A lysine in a loop just ahead of a helix lay at the middle of this site on heat shock protein 15 from Magnetospirillum, with leucines to one side and arginines around the edges. The binder was a helical minibinder of 89 residues. Nothing here rests on a binding measurement; every structure and effect was predicted.

Target sequence: MPDGAMRIDQWLWFARLCKSRGLAQTLIGQGLVRLNRQAVAKAGTPLRPGDEVALPQGRQQLRLKVLALAGRRGPAAEAAGLYLLLDRLPRDDDV

Starting binder: HRRRRELRRLRRIVREARRELKRLAKRMPLSPAERQLAKDMKEAMREFINEPEFSRREAEELFEWLAYMPGVPPEFRELFERAERKVRQ

In silico complex, binder last:
């Protein structure tokens, strides 16, 4: 039984915040995902309800609070219920 | 019937974009990081195509997300921007 946590890469995929699990792993490897204001170094970093997550999504930077964990990648409405969006800010275009 | 036709149209656009990326990545000299990114993007588009339903807005968001992934080559960005425009039409 997990201690009330799951891997952050899997959670991002189940929450539909990343468009594949591979892209979640890539963002994490690039240091672009933050957990409680700290850059995440490992895709398997434990994530728990109440944590804050920040990541780029398209031309936006998202900051959100984890509301629940998930056992599957469900429909979009179910996925949206896994977190509370705190901020959505434009991010700089690389060019 | 209108919604089903739109879903088929959107699915076709994503499928074509995936094929285009596959061809583009084959002929470009890509770094190992860019090669991995292309694999991940093809997987993302495959996952999207396999969804039972999705909206035009979700398809637009997919391509914006892909076009602006950190480290994306300009050629990939152009491909995804074109695909996004097709979705909006």
């Amino acid at each position: 039984m997990p201690d009330g946590a799951m891997r952050i890469d899997q959670w991002l995929w189940f929450a539909r915040l990343c468009k594949s699990r591979g892209l979640a792993q890539t963002l994490i490897g690039q240091g672009l995902v933050r957990l409680n204001r700290q850059a995440v170094a490992k895709a398997g970093t434990p994530l728990r309800p109440g944590d804050e997550v920040a990541l780029p999504q398209g031309r936006q930077q998202l900051r959100l609070k984890v509301l629940a964990l998930a056992g599957r990648r469900g429909p979009a409405a179910e996925a949206a219920g896994l977190y509370l969006l705190l901020d959505r800010l434009p991010r700089d275009d690389d060019v | 019937h209108r919604r089903r036709r739109e879903l088929r149209r959107l699915r076709r656009i994503v499928r074509e974009a995936r094929r285009e990326l596959k061809r583009l990545a084959k002929r470009m000299p890509l770094s190992p990081a860019e090669r991995q990114l292309a694999k991940d993007m093809k997987e993302a588009m495959r996952e999207f195509i396999n969804e039972p339903e999705f909206s035009r807005r979700e398809a637009e968001e997919l391509f914006e997300w892909l076009a602006y992934m950190p480290g994306v080559p300009p050629e990939f960005r152009e491909l995804f921007e074109r695909a996004e425009r097709k979705v909006r039409q």

The binder met the target mainly through its second and third helices and the loop after each. Its Ala44, Leu62 and Trp65 surrounded the target's Lys19, its Met69 and Pro70 lay against the target's Leu27, and its Glu51 paired with the target's Arg16 and Arg73. All substitutions were in the binder, and each mutant was built on and compared with the baseline, the best design up to that point.

With Leu37 to Ile and Glu81 to Leu, predicted affinity increased. In helix 2, Leu37 had only grazed the target's Leu23, whereas the branched isoleucine rested against the target's Thr26. Position 81, in helix 4, gave up a faint contact with the target's Arg59. The binder's Met41 and Trp65 gained contacts, while its Asp40 and Tyr68 lost hydrogen bonds. A closer fit along the target's helix may have helped, though neither substitution was tested alone. This mutant became the baseline.

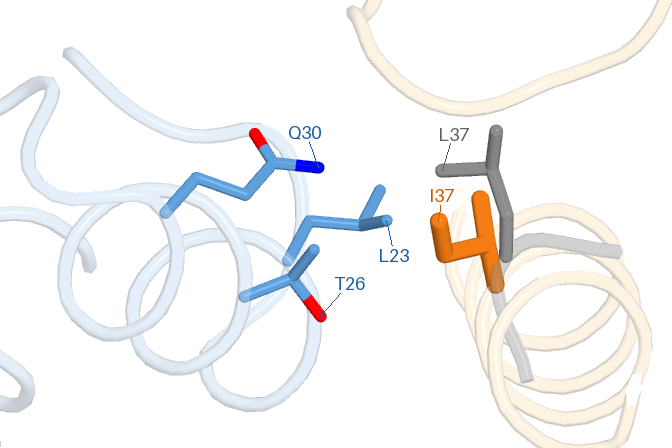
Leu37 to Ile near the target's Leu23, Thr26 and Gln30, with the old side chain in gray, the new one in orange and target residues in blue. Dashes in these pictures mark polar contacts in a single prediction; some don't hold up in repeat predictions, and the text doesn't count them.

Glu64 to Asn and Tyr68 to Arg, both in helix 3, gave weaker predicted binding. Position 64 stayed at the fringe of the interface. Arg68 lay along the target's Gly58 and Arg59 as the tyrosine had, and formed a salt bridge with the target's Asp94, but it also brought a positive charge close to Arg59. That repulsion, or the loss of the ring, may have outweighed the new pairing.

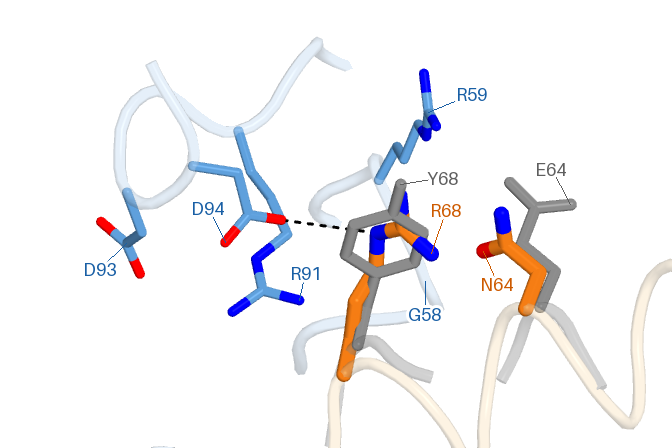
Tyr68 to Arg and Glu64 to Asn, with the target's Gly58, Arg59, Asp93 and Asp94.

The mutant combining Trp65 to Asp and Met69 to Phe was predicted to bind better. The tryptophan, in helix 3, had spread across the target's Cys18, Lys19, Leu23, Leu27 and Gln57. The much smaller aspartate instead made a salt bridge with Lys19 and a hydrogen bond to the backbone of the target's Gly58. In the following loop, Phe69 covered the target's Leu23, Thr26 and Leu27, as methionine had. The binder's Asp40 and Glu43 engaged the target's Ser20, and Asp40 recovered its hydrogen bond to Thr26, although Ile37 and Met41 loosened. An acid beside the lysine and a rigid ring on the leucines were both plausible contributors. The pair was carried forward into the new baseline.

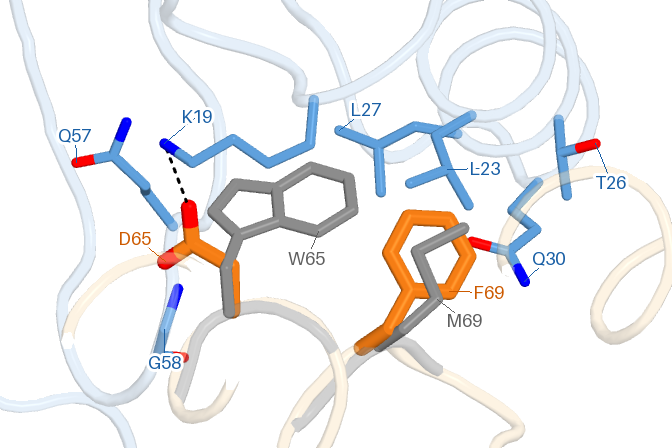
Trp65 to Asp and Met69 to Phe, with the target's Lys19, Leu23, Thr26, Leu27 and Gly58.

For Glu47 to Arg with Phe69 to Leu, predicted affinity was far lower. Arg47, in helix 2, leaned on the target's Trp13, which the glutamate had only brushed, but it added positive charge near an already basic surface. Leu69 kept the target's Leu23 and Leu27 and no longer reached Thr26, suggesting that it covered this patch less well than the ring.

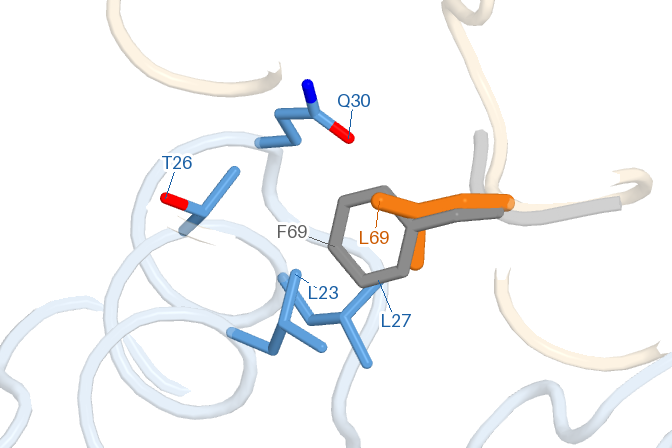
Phe69 to Leu beside the target's Leu23, Thr26, Leu27 and Gln30.

Ala44 to Val together with Glu51 to Gln was predicted to impair binding. Gln51, in the loop after helix 2, lacked the charge to hold the target's Arg16 and Arg73, and both salt bridges disappeared. Val44 still touched the target's Lys19, but the binder's Asp40 and Glu43 lost their hold on Ser20, perhaps because the extra bulk nudged helix 2. Either change could have been responsible.

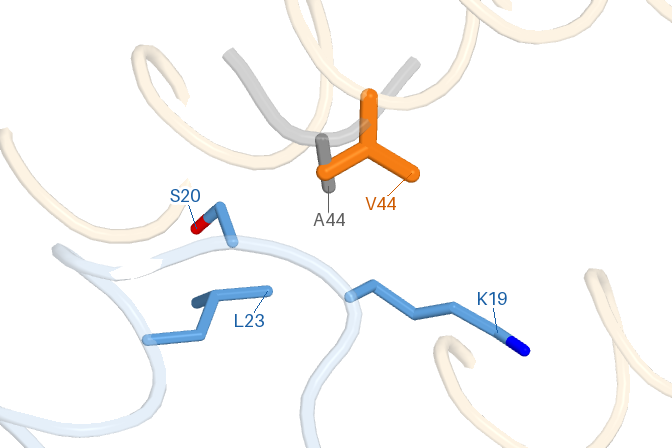
Ala44 to Val next to the target's Lys19, Ser20 and Leu23.

Predicted binding was much weaker with Glu64 to Gln and Phe69 to Pro. Position 64 had little contact before or after. Pro69, however, left the target's Leu23, Thr26 and Leu27 altogether, and the binder's Pro70 lost both its contact with Leu27 and its backbone hydrogen bond to the target's Gln30. A short side chain that also constrains the backbone probably pulled this loop off the hydrophobic patch.

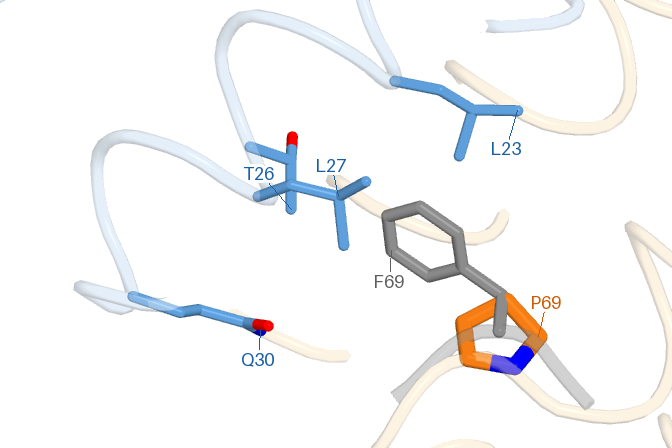
Phe69 to Pro, with the target's Leu23, Thr26, Leu27 and Gln30.

Asp40 to Asn and Glu51 to Tyr lowered predicted affinity. Asn40, in helix 2, kept most of the aspartate's contacts, trading a hydrogen bond with the target's Ser20 for one with the backbone of Gly22. Tyr51 lay against the target's Arg73 and hydrogen-bonded to it, but the salt bridges were gone. The binder's Glu58 picked up the target's Arg16, apparently without making up for the removal of two acids.

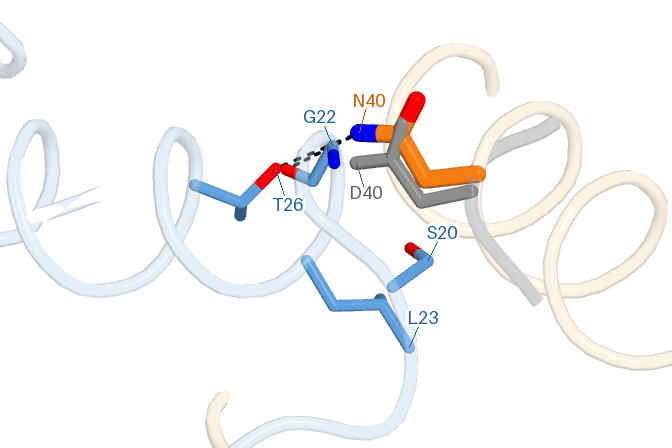
Asp40 to Asn among the target's Ser20, Gly22, Leu23 and Thr26.

With Arg18 to Ala and Ala44 to Gly, the binder was predicted to bind far worse. Position 18, in helix 1, had no lasting contact with the target in either form. Gly44 lost the methyl group that had met the target's Lys19 and only skimmed Ser20. Glycine also tends to destabilize helices, so position 44 was the likelier cause, though an effect of Ala18 on the fold could not be excluded.

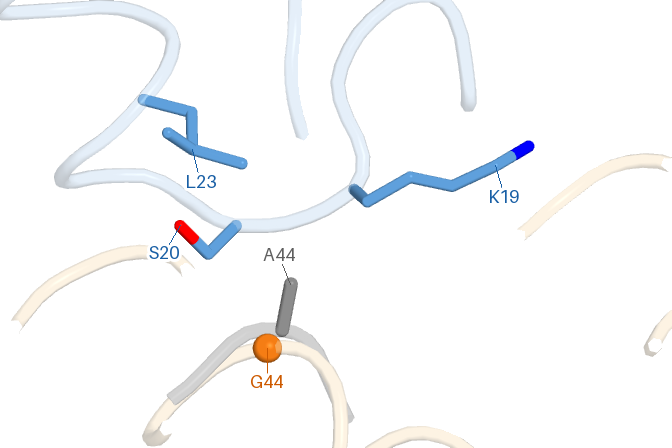
Ala44 to Gly near the target's Lys19, Ser20 and Leu23.

Glu51 to Asp with Glu64 to Leu left predicted affinity about the same, and the baseline was kept. Although shorter, Asp51 preserved the salt bridges to the target's Arg16 and Arg73, suggesting that charge mattered more than length here. Leu64 stayed peripheral, just brushing the target's Gly58.

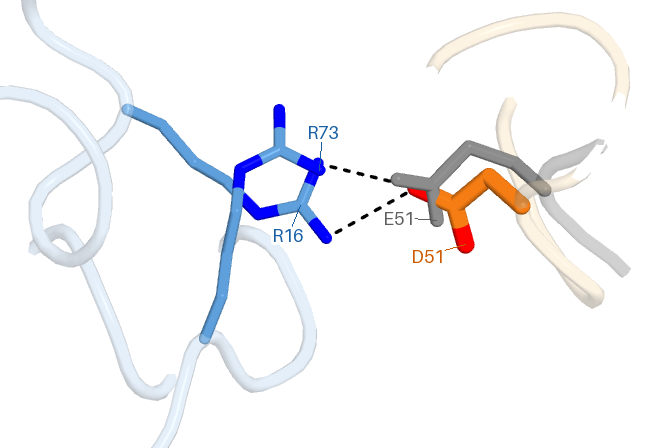
Glu51 to Asp facing the target's Arg16 and Arg73.

Predicted affinity decreased with Glu47 to Gly and Gly71 to Ile. Gly47 gave up a light contact with the target's Trp13 and put a flexible residue into helix 2. Ile71, in the loop after helix 3, made fuller contact with the target's Gln30, but the binder's Pro70 lost its backbone hydrogen bond to that residue. The loop may have needed glycine's freedom, or the helix may have suffered.

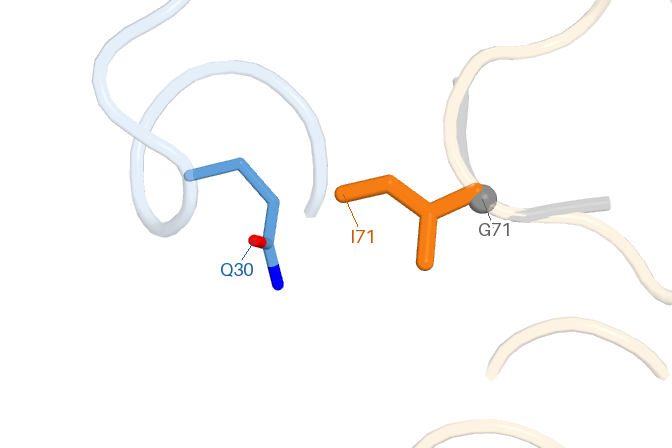
Gly71 to Ile beside the target's Gln30.

Ile37 to Val plus Leu66 to Gln was predicted to bind worse. Val37 touched the target's helix as lightly as isoleucine had, while Gln66, in helix 3, lost a slight contact with the target's Leu23. The salt bridge from the binder's Asp65 to the target's Lys19 also vanished. A polar residue in place of Leu66 may have unsettled its neighbor.

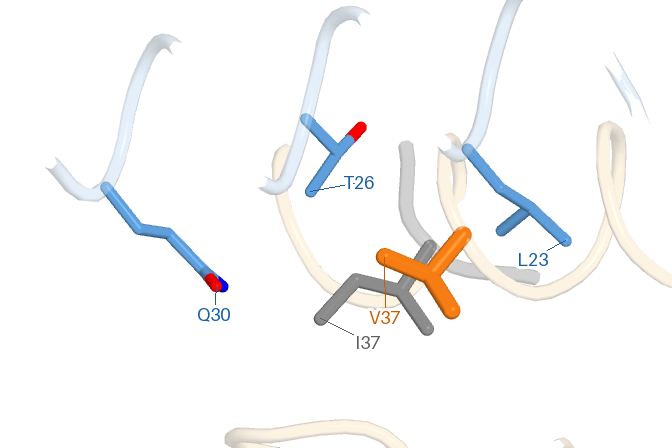
Ile37 to Val near the target's Leu23, Thr26 and Gln30.

Glu58 to Ile and Tyr68 to Gln, both in helix 3, were predicted to impair binding severely. Ile58 lost only a glancing contact with the target's Ala76. Gln68 remained against the target's Gly58 and Arg59 but lacked the tyrosine's backbone hydrogen bond with Arg91. A flat ring probably suited this arginine-lined edge better than a flexible amide.

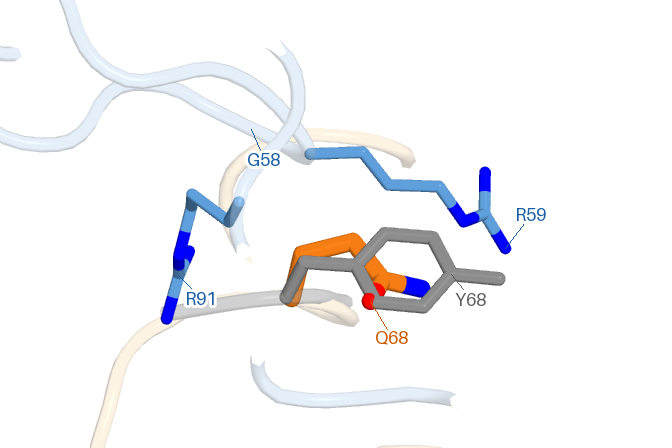
Tyr68 to Gln, with the target's Gly58, Arg59 and Arg91.

When Glu58 to Ile was paired with Leu62 to Met, predicted binding was weaker. Ile58 again had no stable contact, and Met62, in helix 3, met the target's Lys19 more loosely than leucine had. The binder's Asp40 and Glu43 also let go of the target's Ser20. The drop was smaller than in the previous mutant, which shared Ile58, hinting that Gln68 had done much of the damage there.

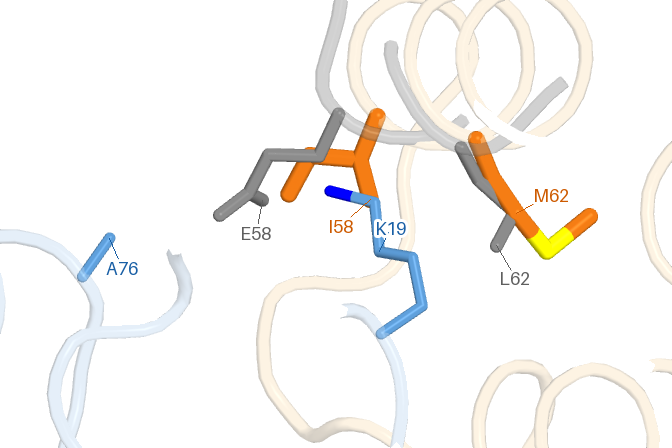
Leu62 to Met and Glu58 to Ile, with the target's Lys19 and Ala76.

Met41 to Val and Glu43 to Val, both in helix 2, made little difference to predicted binding and were not kept. Position 41 remained at the margin of the target's Leu23, and Val43 drew back from Ser20. The binder's Glu64 gained a salt bridge with the target's Arg59, which may have offset a small loss.

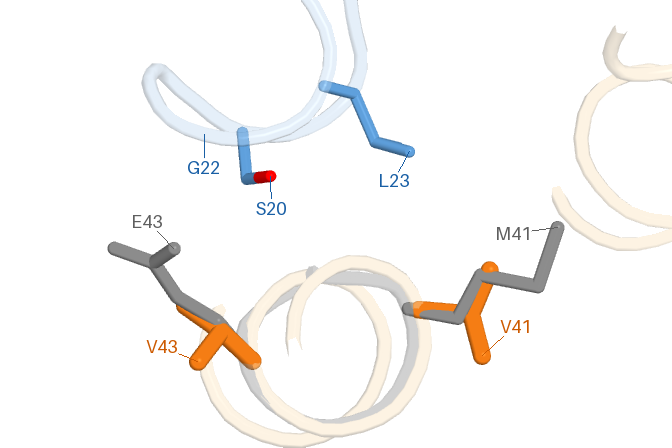
Glu43 to Val and Met41 to Val near the target's Ser20, Gly22 and Leu23.

Predicted affinity was much lower for Glu47 to Gln with Phe69 to Leu. Gln47 settled against the target's Trp13. Leu69 again missed the target's Thr26, and the binder's Pro70 lost its backbone hydrogen bond to Gln30. Large drops with both a neutral and a positive residue at 47 pointed toward Leu69, although both mutants had also removed the charge of Glu47.

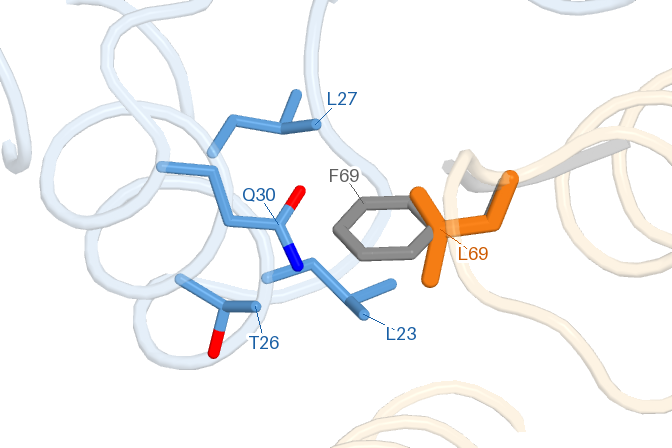
Phe69 to Leu against the target's Leu23, Thr26, Leu27 and Gln30.

The combination of Glu51 to Leu and Glu61 to Pro gave lower predicted affinity. Leu51 could not pair with the target's Arg16 and Arg73 and made no sustained contact, in keeping with the other uncharged residues tried there. Pro61 stayed just within reach of the target's Lys19, but a proline in helix 3 may have carried its own cost.

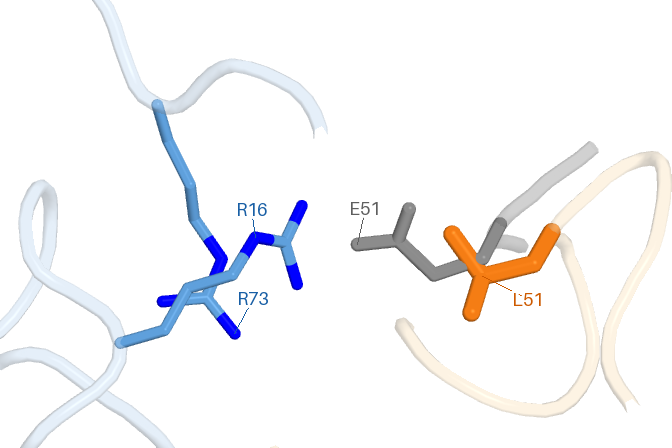
Glu51 to Leu, with the target's Arg16 and Arg73.

Asp65 to Leu with Tyr68 to Met was predicted to bind much worse. Leu65 lost the salt bridge to the target's Lys19 and the hydrogen bond to Gly58, touching Pro56 instead. Met68 lay against the target's Arg59, Arg91 and Asp93 without the backbone hydrogen bond. The whole binder shifted, and its Asp40 came away from the target's Ser20 and Leu23, suggesting that one or both of the replaced residues had helped set its position.

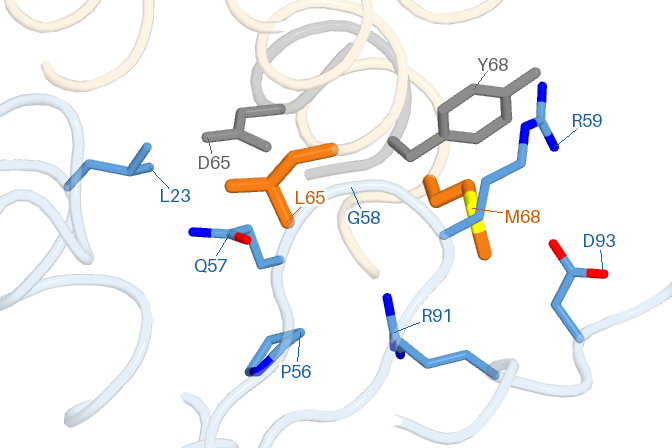
Tyr68 to Met and Asp65 to Leu, with the target's Pro56, Gly58, Arg59, Arg91 and Asp93.

With Asp40 to Asn and Ala44 to Arg, predicted binding was far weaker. No reliable placement of the binder emerged, so new contacts could not be read. Asn40 had earlier been compatible with a defined interface, making Arg44 the stronger suspect: it put a long, positive side chain where a methyl group had met the target's Lys19.

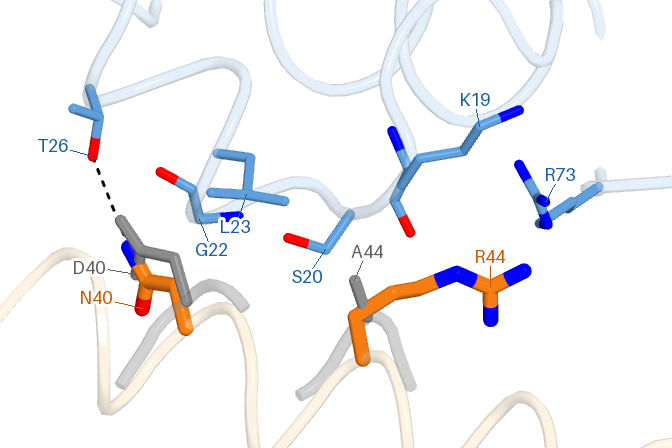
Asp40 to Asn and Ala44 to Arg, with the target's Lys19, Ser20, Leu23 and Thr26.

His1 to Ser and Lys86 to Arg left predicted affinity essentially unchanged, so the baseline stood. Neither position, at the amino terminus and in helix 4, held a contact with the target before or after.

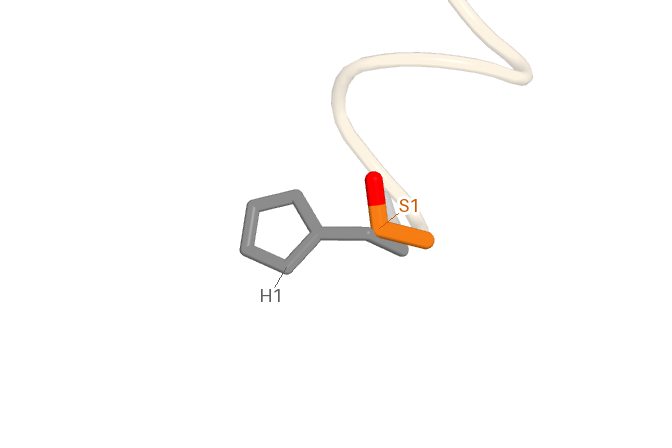
His1 to Ser, with no target residue close enough to be drawn.

The best design carried Leu37 to Ile, Glu81 to Leu, Trp65 to Asp and Met69 to Phe. Its predicted binding was far stronger than that of the starting binder, and its interface was modelled with confidence.

Final binder: HRRRRELRRLRRIVREARRELKRLAKRMPLSPAERQIAKDMKEAMREFINEPEFSRREAEELFEDLAYFPGVPPEFRELFLRAERKVRQ

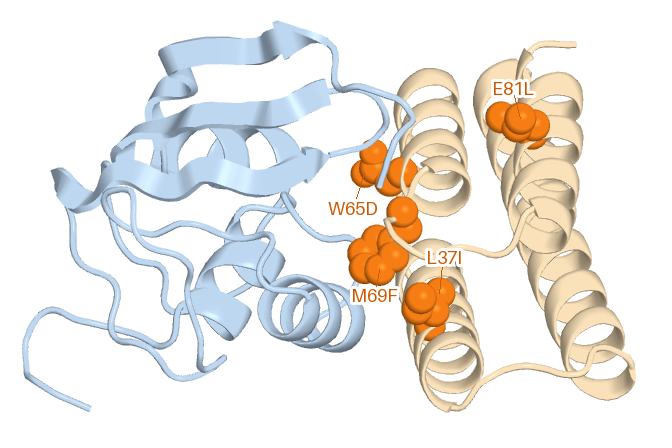
The final complex, with the target in pale blue, the binder in pale orange and the side chains that differ from the start as orange spheres.

Because substitutions came in pairs, the preferences at individual positions remained inferences. The predictions favored acids facing the target's basic residues: Asp65 for Lys19, and Glu or Asp at binder position 51 for Arg16 and Arg73. They favored aromatic rings in the binder at 69, where Phe covered the target's Leu23, Thr26 and Leu27, and at 68, where Tyr lay along Gly58 and Arg59. Around the target's Lys19, they favored a small Ala44 and a snug Leu62. The binder's Asp40 and its Pro70 and Gly71 loop completed the fit along the target's helix, while positions 41, 43 and 64 appeared tolerant.

The predictions argued against uncharged residues at 51, smaller or more flexible replacements for either ring, glycine or extra bulk at 44, and new positive charge near the target's lysine and arginines. Glycine or proline within the contacting helices also accompanied weaker predicted binding.